# Substitutions in a nanobody modelled on an ArsR-type HTH domain

A glutamate in a β-strand of the target stands out at this site: it is an acidic side chain largely surrounded by the binder's oily ones. The target is an HTH arsR-type domain-containing protein, a family best known for DNA-binding regulators. The binder is a nanobody, numbered sequentially along the chain shown.

Target sequence: MARESQSDGSESELQAILDALGDPDCRRIVRALDEPMTAGELADACDIPTSTTYRKLELLSEASLLVEGTELREDGHHATKYRLGFDEVAVALTEEREFEVSLSRPEGGPEDRLATLWNEVRKQT

Starting nanobody: QVQLQESGGGLVQAGGSLRLSCAVSGITFVLLDVYWYRQAPGKQRELVAIILMLGRTDYADSAKGRFTISRDNTKNTVYLQMDNLKPEDTAVYYCNAQQNDKSYWGQGTQVTVSS

That glutamate is the target's E88, with D87 beside it. In the starting model, CDR2 of the binder crossed this acidic pair: L52, M53 and L54 packed on E88, and R56 formed a salt bridge with D87. In CDR1, L31 lay on the neighbouring strands (A90 to A92, E100 and S102), and D33 hydrogen-bonded to S104 despite sitting near E88, a like charge. In CDR3, N100 reached the backbone of V101 and L103.

All effects on binding described here, like the structures themselves, come from a prediction model; none was measured in a laboratory.

## L31->F

The first variant replaced L31 of CDR1 with phenylalanine and scored far below the starting design, which remained the current lead. L31 had packed on the target's A90, V91, A92, E100 and S102, and its backbone had hydrogen-bonded to S102. With F31 the model reached no dependable arrangement, so no new contacts can be read. Phenylalanine is bulkier than leucine and may not have fitted the same space.

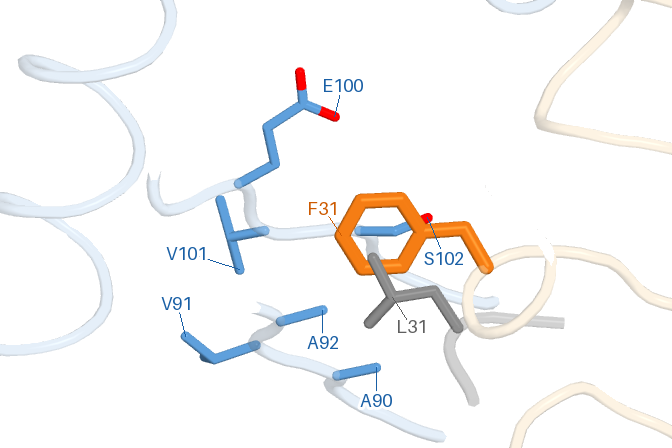
Close-up of L31->F near the target's A90, V91, A92, E100, V101 and S102, with the old side chain gray, the new one orange and target residues blue. In every panel, a dashed line is a polar contact in that particular model; the text counts only contacts that most of the models share.

## Y35->F

This substitution, also in CDR1, removed only the hydroxyl group of Y35. The variant scored below the current lead and was not kept. Y35 had packed on L117 of the target, with no hydrogen bond seen, while the F35 model was too uncertain to interpret. The contacts therefore do not explain why losing the hydroxyl was predicted to hurt.

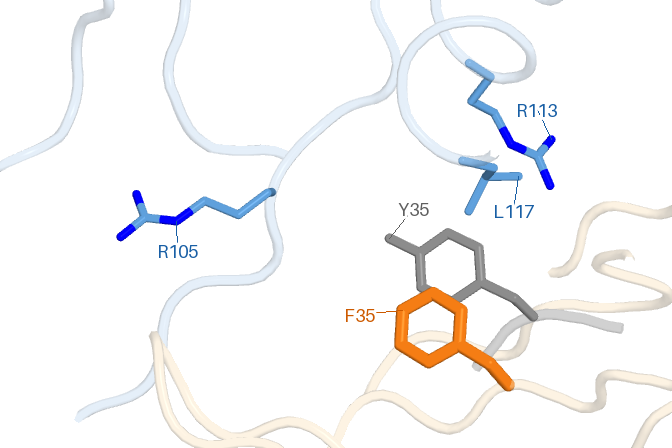
Close-up of Y35->F with the target's R105, R113 and L117.

## L31->T

Threonine at position 31 gave a variant that scored far below the current lead, which was left unchanged. Leucine's place there was among A90, V91, A92, E100 and S102 of the target. No trustworthy pose emerged for T31. Threonine is smaller and more polar than leucine, so it probably offered less hydrophobic surface to the target's alanines and valine.

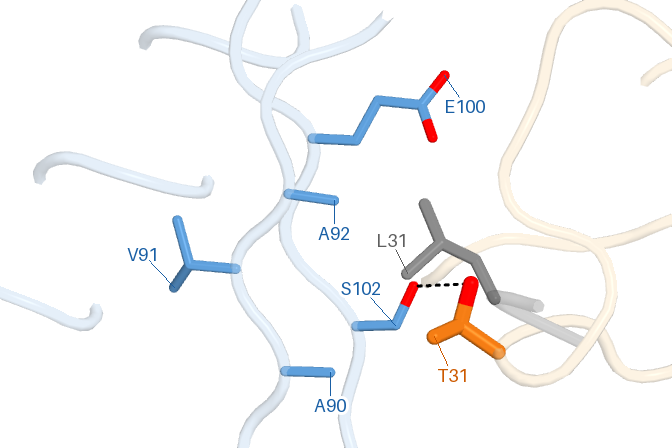
Close-up of L31->T with the target's A90, V91, A92, E100 and S102.

## Q98->W

Here a CDR3 glutamine became tryptophan, and the variant scored about level with the current lead, so the starting design was retained. Q98 had only grazed E120 of the target, and W98 only grazed L117. The pose moved slightly around it: M53 gained packing on S104, while L31 lost its contact with V91. A large aromatic side chain seems to have added little because it found no firm partner.

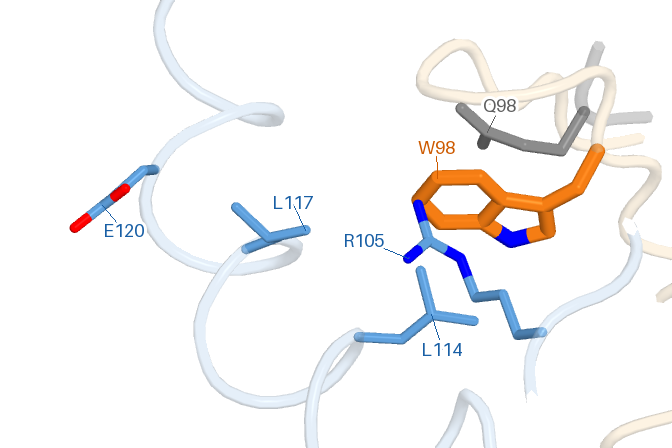
Close-up of Q98->W with the target's R105, L114, L117 and E120.

## L31->M

Methionine, the closest match to leucine tried at position 31, still produced a variant that scored below the current lead, though not by the wide margins seen with phenylalanine and threonine. It was set aside. Once more the model gave no settled placement, so the fate of the packing and of the backbone bond to S102 is unknown. Methionine is hydrophobic and of similar size, which suggests that oily character alone does not satisfy this position; shape may matter too.

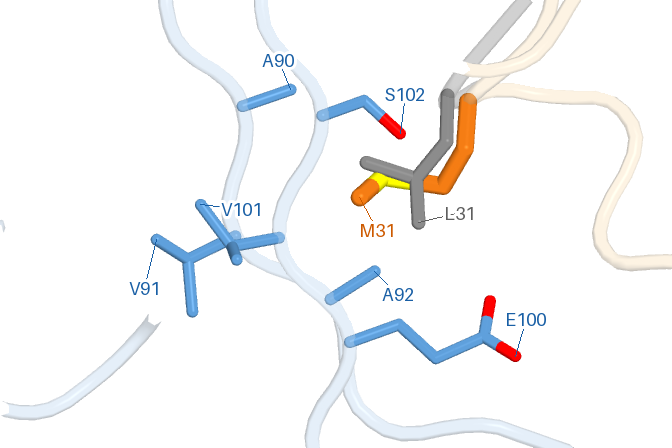
Close-up of L31->M with the target's A90, V91, A92, E100, V101 and S102.

## D58->R

This substitution reversed the charge at position 58, at the end of CDR2, and the variant scored on a par with the current lead. The starting design stayed in place. D58 had made only light contact with G108 and P110 of the target. R58 formed a salt bridge with D87 and packed on P106, yet no predicted gain followed. One possible reason is that the binder's R56 already paired with D87, leaving the second positive charge partly redundant.

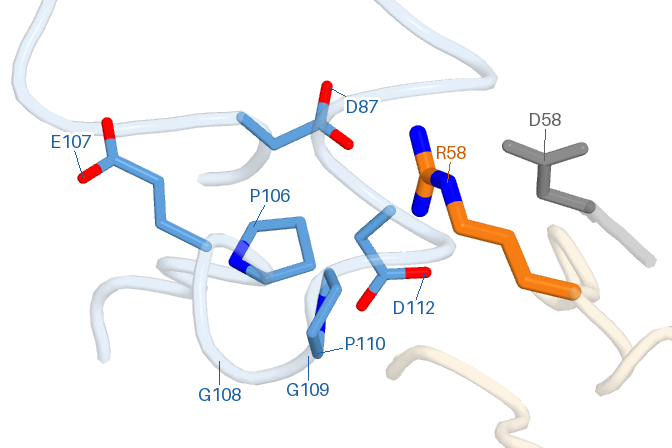
Close-up of D58->R with the target's D87, P106, E107, G108, G109, P110 and D112.

## L54->D

Aspartate in place of L54, in CDR2, dropped the variant far below the current lead, and the substitution was not carried forward. L54 had packed on E88 of the target and hydrogen-bonded to it through its own backbone. The D54 model offered no reliable pose. The likeliest cost is the exchange of a hydrophobic side chain for a charged one.

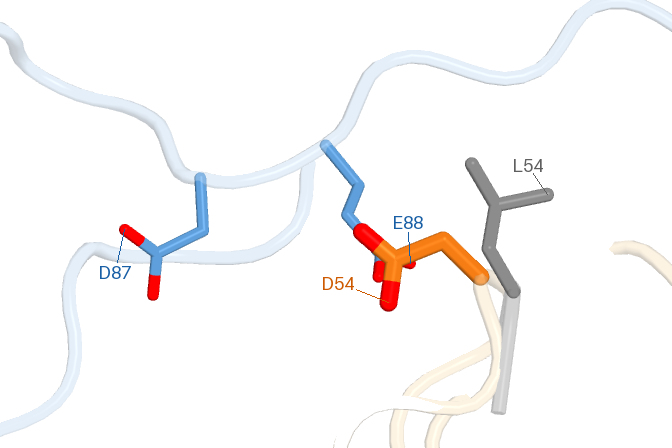
Close-up of L54->D laid onto the earlier design's pose, with the target's D87 and E88.

## L54->K

With lysine at the same position, the charge was now opposite to that of E88. This variant also scored far below the current lead, which did not change. Its pose was again too uncertain to show what K54 touched. An attractive charge evidently did not make up for losing leucine in the prediction, which fits a position that needs a hydrophobic side chain.

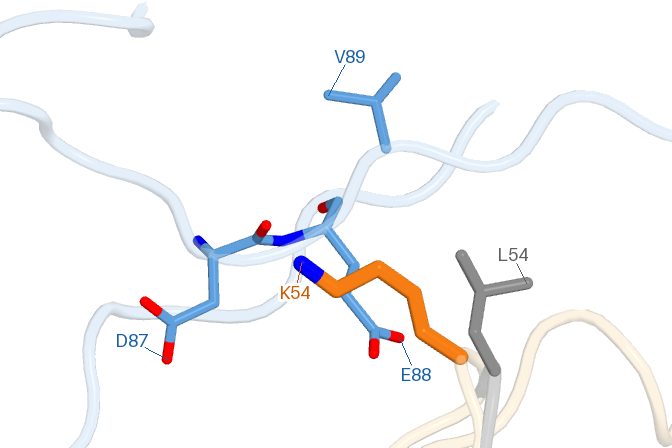
Close-up of L54->K laid onto the earlier design's pose, with the target's D87, E88 and V89.

## L52->K

Two positions earlier in CDR2, lysine replaced L52. The variant scored far above the current lead and took its place. L52 had packed on the target's E88 and S104. K52 kept the packing on E88, formed a salt bridge with D87, and hydrogen-bonded to S104 and to the backbone of R105. There were losses elsewhere: L31 no longer packed on V91, M53 lost its backbone bond to E88, and N100 lost its packing on S102. A positive side chain beside an acidic pair is a plausible source of the predicted gain.

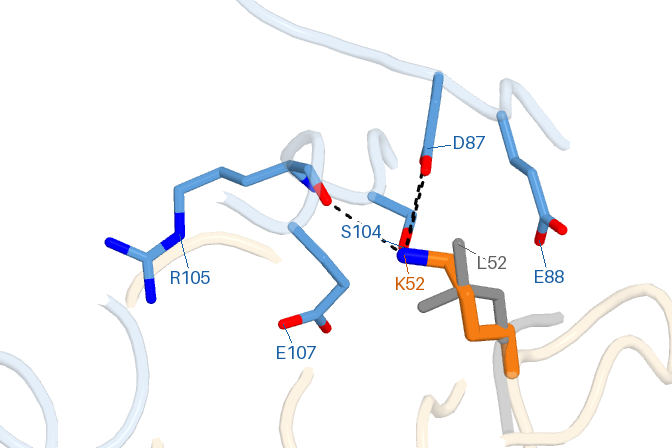
Close-up of L52->K with the target's D87, E88, S104, R105 and E107.

## L54->V

On the new lead, L54 was shortened to valine, and the variant scored below it, so L54 was kept. V54 still packed on E88 of the target, but the backbone hydrogen bond to E88 was gone and the pose had shifted. Valine preserves the hydrophobic character but is smaller, so leucine's extra reach may be part of what this position needs.

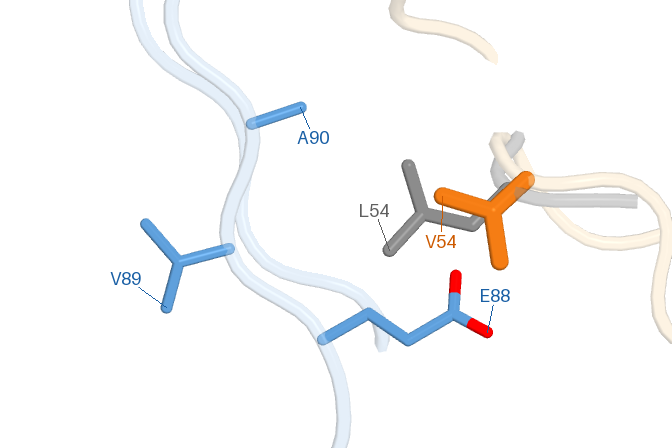
Close-up of L54->V with the target's E88, V89 and A90.

## R56->L

Leucine at position 56 removed a positive charge from CDR2. The variant scored below the current lead and was dropped. In that lead, R56 had formed salt bridges with both D87 and E88 and packed on E88; L56 only skimmed E88. D33 gained packing on S104 and N100 on S102, but these did not offset the change. The loss of charge pairing with the two acidic residues is the simplest explanation.

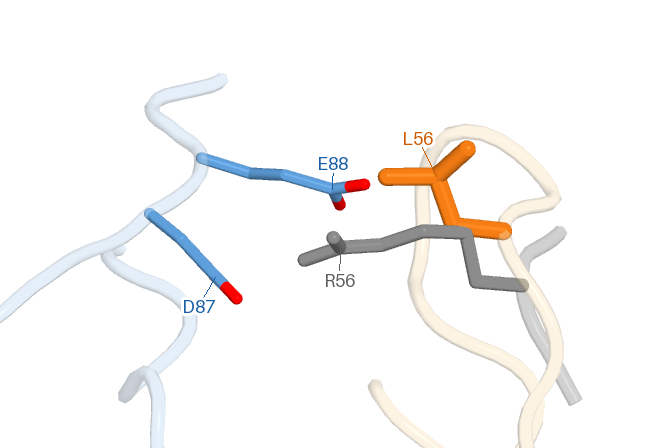
Close-up of R56->L with the target's D87 and E88.

## K52->R

This substitution kept the positive charge at position 52 but changed the side chain that carried it. The variant scored below the current lead, and K52 stayed. R52 retained the salt bridge with D87, the packing on E88 and the hydrogen bond to S104, but not the bond to the backbone of R105. Y35 gained packing on G108 and N100 on S102. Charge alone therefore seems insufficient here; lysine's slimmer end may suit the space better.

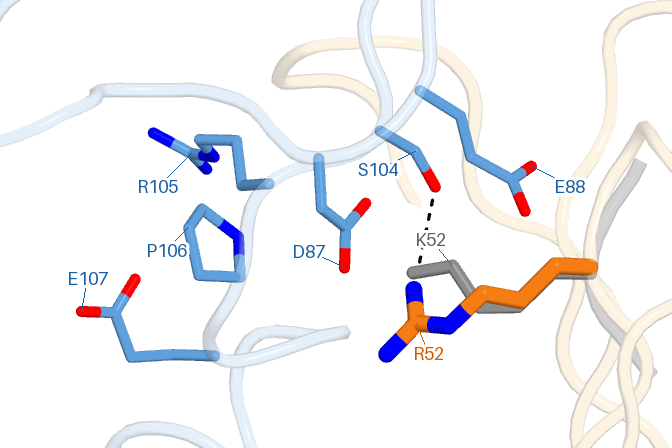
Close-up of K52->R with the target's D87, E88, S104, R105, P106 and E107.

## N100->V

In CDR3, valine replaced N100, and the variant scored below the current lead, which was retained. The N100 side chain had hydrogen-bonded to the backbone of L103 in the target. V100 packed on S102 and L103 instead. Valine's side chain cannot form hydrogen bonds, so the added packing probably did not repay the lost polar contact.

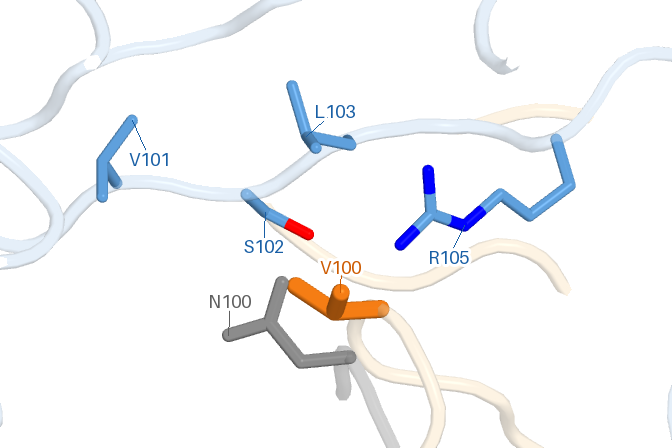
Close-up of N100->V with the target's V101, S102, L103 and R105.

## M53->G

Glycine at position 53 stripped the side chain from the middle of CDR2, and the variant scored far below the current lead. M53 was therefore kept. It had packed across E88, V89, A90, S102, L103 and S104 of the target. No dependable pose was found for G53. Glycine has no side chain to fill that space, and it also makes a loop more flexible.

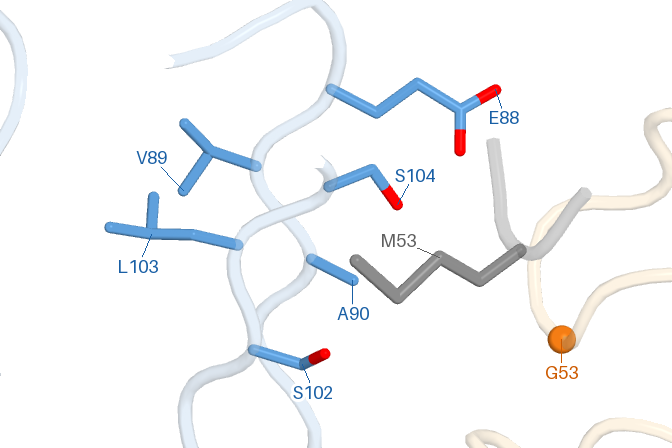
Close-up of M53->G with the target's E88, V89, A90, S102, L103 and S104.

## L31->P

Proline was then placed at position 31, and this variant too scored far below the current lead, so L31 remained. The leucine had packed on A90, A92, E100 and S102 of the target and made a backbone hydrogen bond to S102. P31 merely brushed S102, and the pose shifted. Proline's rigid ring offers less reach than leucine and may also have disturbed the loop.

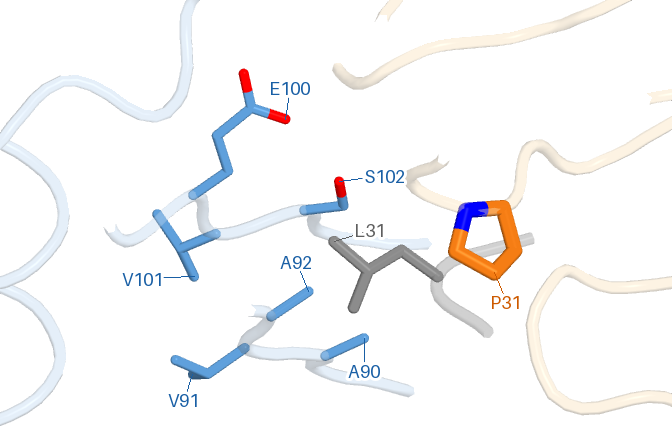
Close-up of L31->P with the target's A90, V91, A92, E100, V101 and S102.

## K102->L

This CDR3 substitution exchanged a charged side chain for a hydrophobic one, and the variant scored about the same as the current lead, which was not replaced. Neither K102 nor L102 held a steady contact with the target. A side chain without a partner has little to gain or lose, which agrees with the flat result.

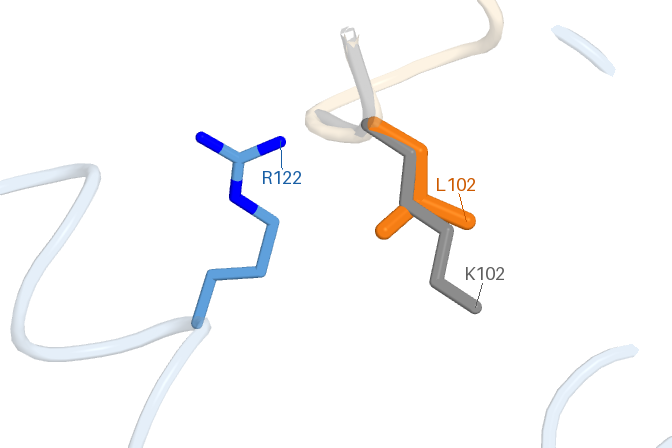
Close-up of K102->L, with the old binder laid onto the new pose and the target's R122 drawn.

## D33->R

Arginine at position 33 reversed a charge in CDR1 near E88 of the target. The variant scored below the current lead, and D33 was retained. D33 had hydrogen-bonded to S104; R33 instead reached the backbone of L103 and packed on S104. In the shifted pose, M53 regained its backbone bond to E88, and R56 bonded to the backbone of D87. No salt bridge from R33 to E88 appeared, so the expected benefit of opposite charges was not realised. The contacts do not otherwise account for the lower score.

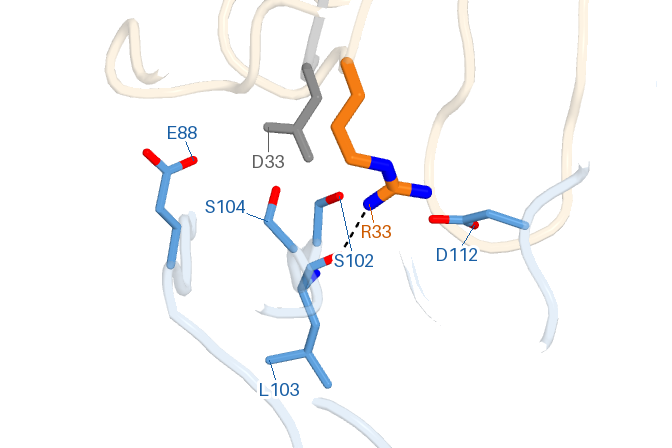
Close-up of D33->R with the target's E88, S102, L103, S104 and D112.

## N100->T

Threonine at position 100 gave a variant that scored above the current lead and became the new one. T100 kept the side-chain hydrogen bond to the backbone of L103, packed on L103, and added a hydrogen bond from its own backbone to S102. The pose also shifted: D33 and K52 packed on S104, and Y35 on G109. Threonine combines a hydroxyl with a small hydrophobic part, so it may have served both needs at once, although the wider shift could have contributed.

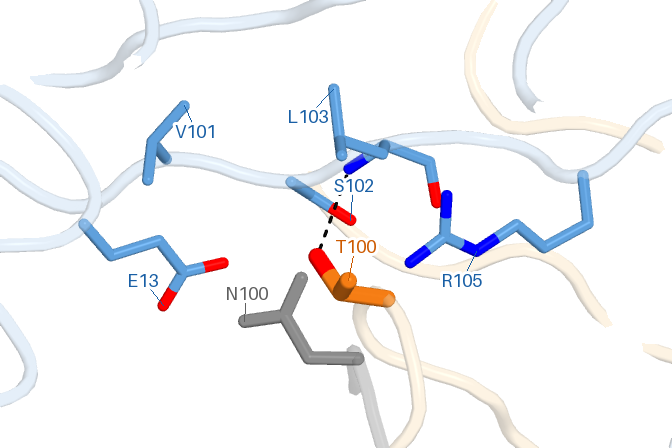
Close-up of N100->T with the target's E13, V101, S102, L103 and R105.

## K52->A

On this newest lead, alanine replaced K52, and the variant scored far below it. K52 was kept. The lysine had formed a salt bridge with D87, packed on E88 and S104, and bonded to the backbone of R105. A52 only lightly touched E88 and S104, and M53 lost its packing on V89. Alanine has neither the charge nor the length to replace those contacts.

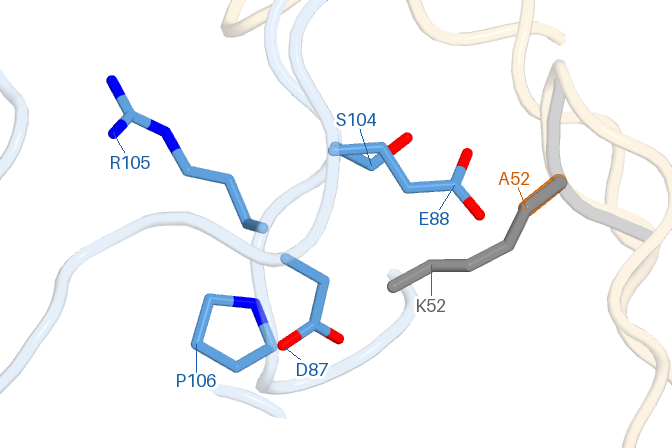
Close-up of K52->A with the target's D87, E88, S104, R105 and P106.

## The final design

The best design overall carried L52->K and N100->T, and it scored far above the starting nanobody. Its predicted interface is held with moderate confidence.

Final nanobody: QVQLQESGGGLVQAGGSLRLSCAVSGITFVLLDVYWYRQAPGKQRELVAIIKMLGRTDYADSAKGRFTISRDNTKNTVYLQMDNLKPEDTAVYYCNAQQTDKSYWGQGTQVTVSS

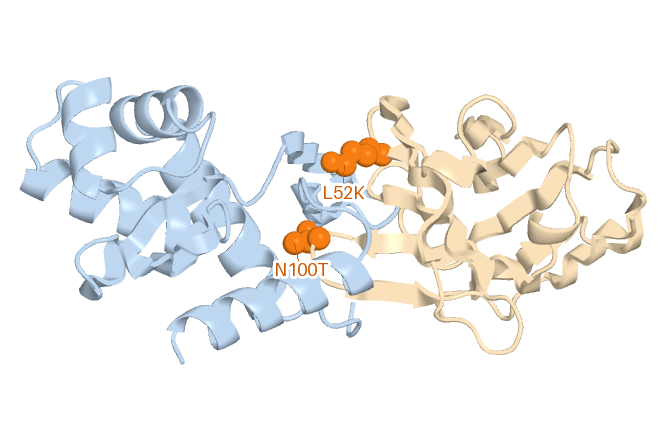
The whole final complex, with the target pale blue, the binder pale orange and the side chains that differ from the start as orange spheres.

## What this target wants from a binder

The predictions favor a CDR2 that answers the acidic pair D87 and E88 with well-placed positive charge. Position 52 wanted lysine in particular: leucine, arginine and alanine all scored lower. Position 56 favored arginine over leucine, but extra charge was not always useful, as arginine at 58 changed little.

Between those charges, the site favored hydrophobic side chains. Leucine at 54 outscored aspartate, lysine and valine, and methionine at 53 was far better than glycine. In CDR1, leucine at 31 outscored phenylalanine, threonine, methionine and proline, which points to a demanding fit against the target's A90, A92, E100 and S102.

Near S102 and L103, position 100 favored a small side chain able both to hydrogen-bond and to pack: threonine scored above asparagine, and asparagine above valine. D33 and Y35 were also best left alone, though each was tested with only one substitution, and the reason for the Y35 result is unclear.

The main things to avoid are a charged side chain at 54, a missing side chain at 53 and any of the tested replacements for L31. Positions 98 and 102 tolerated the one change tried at each, so they offer room for other design needs, but no predicted gain has been shown there.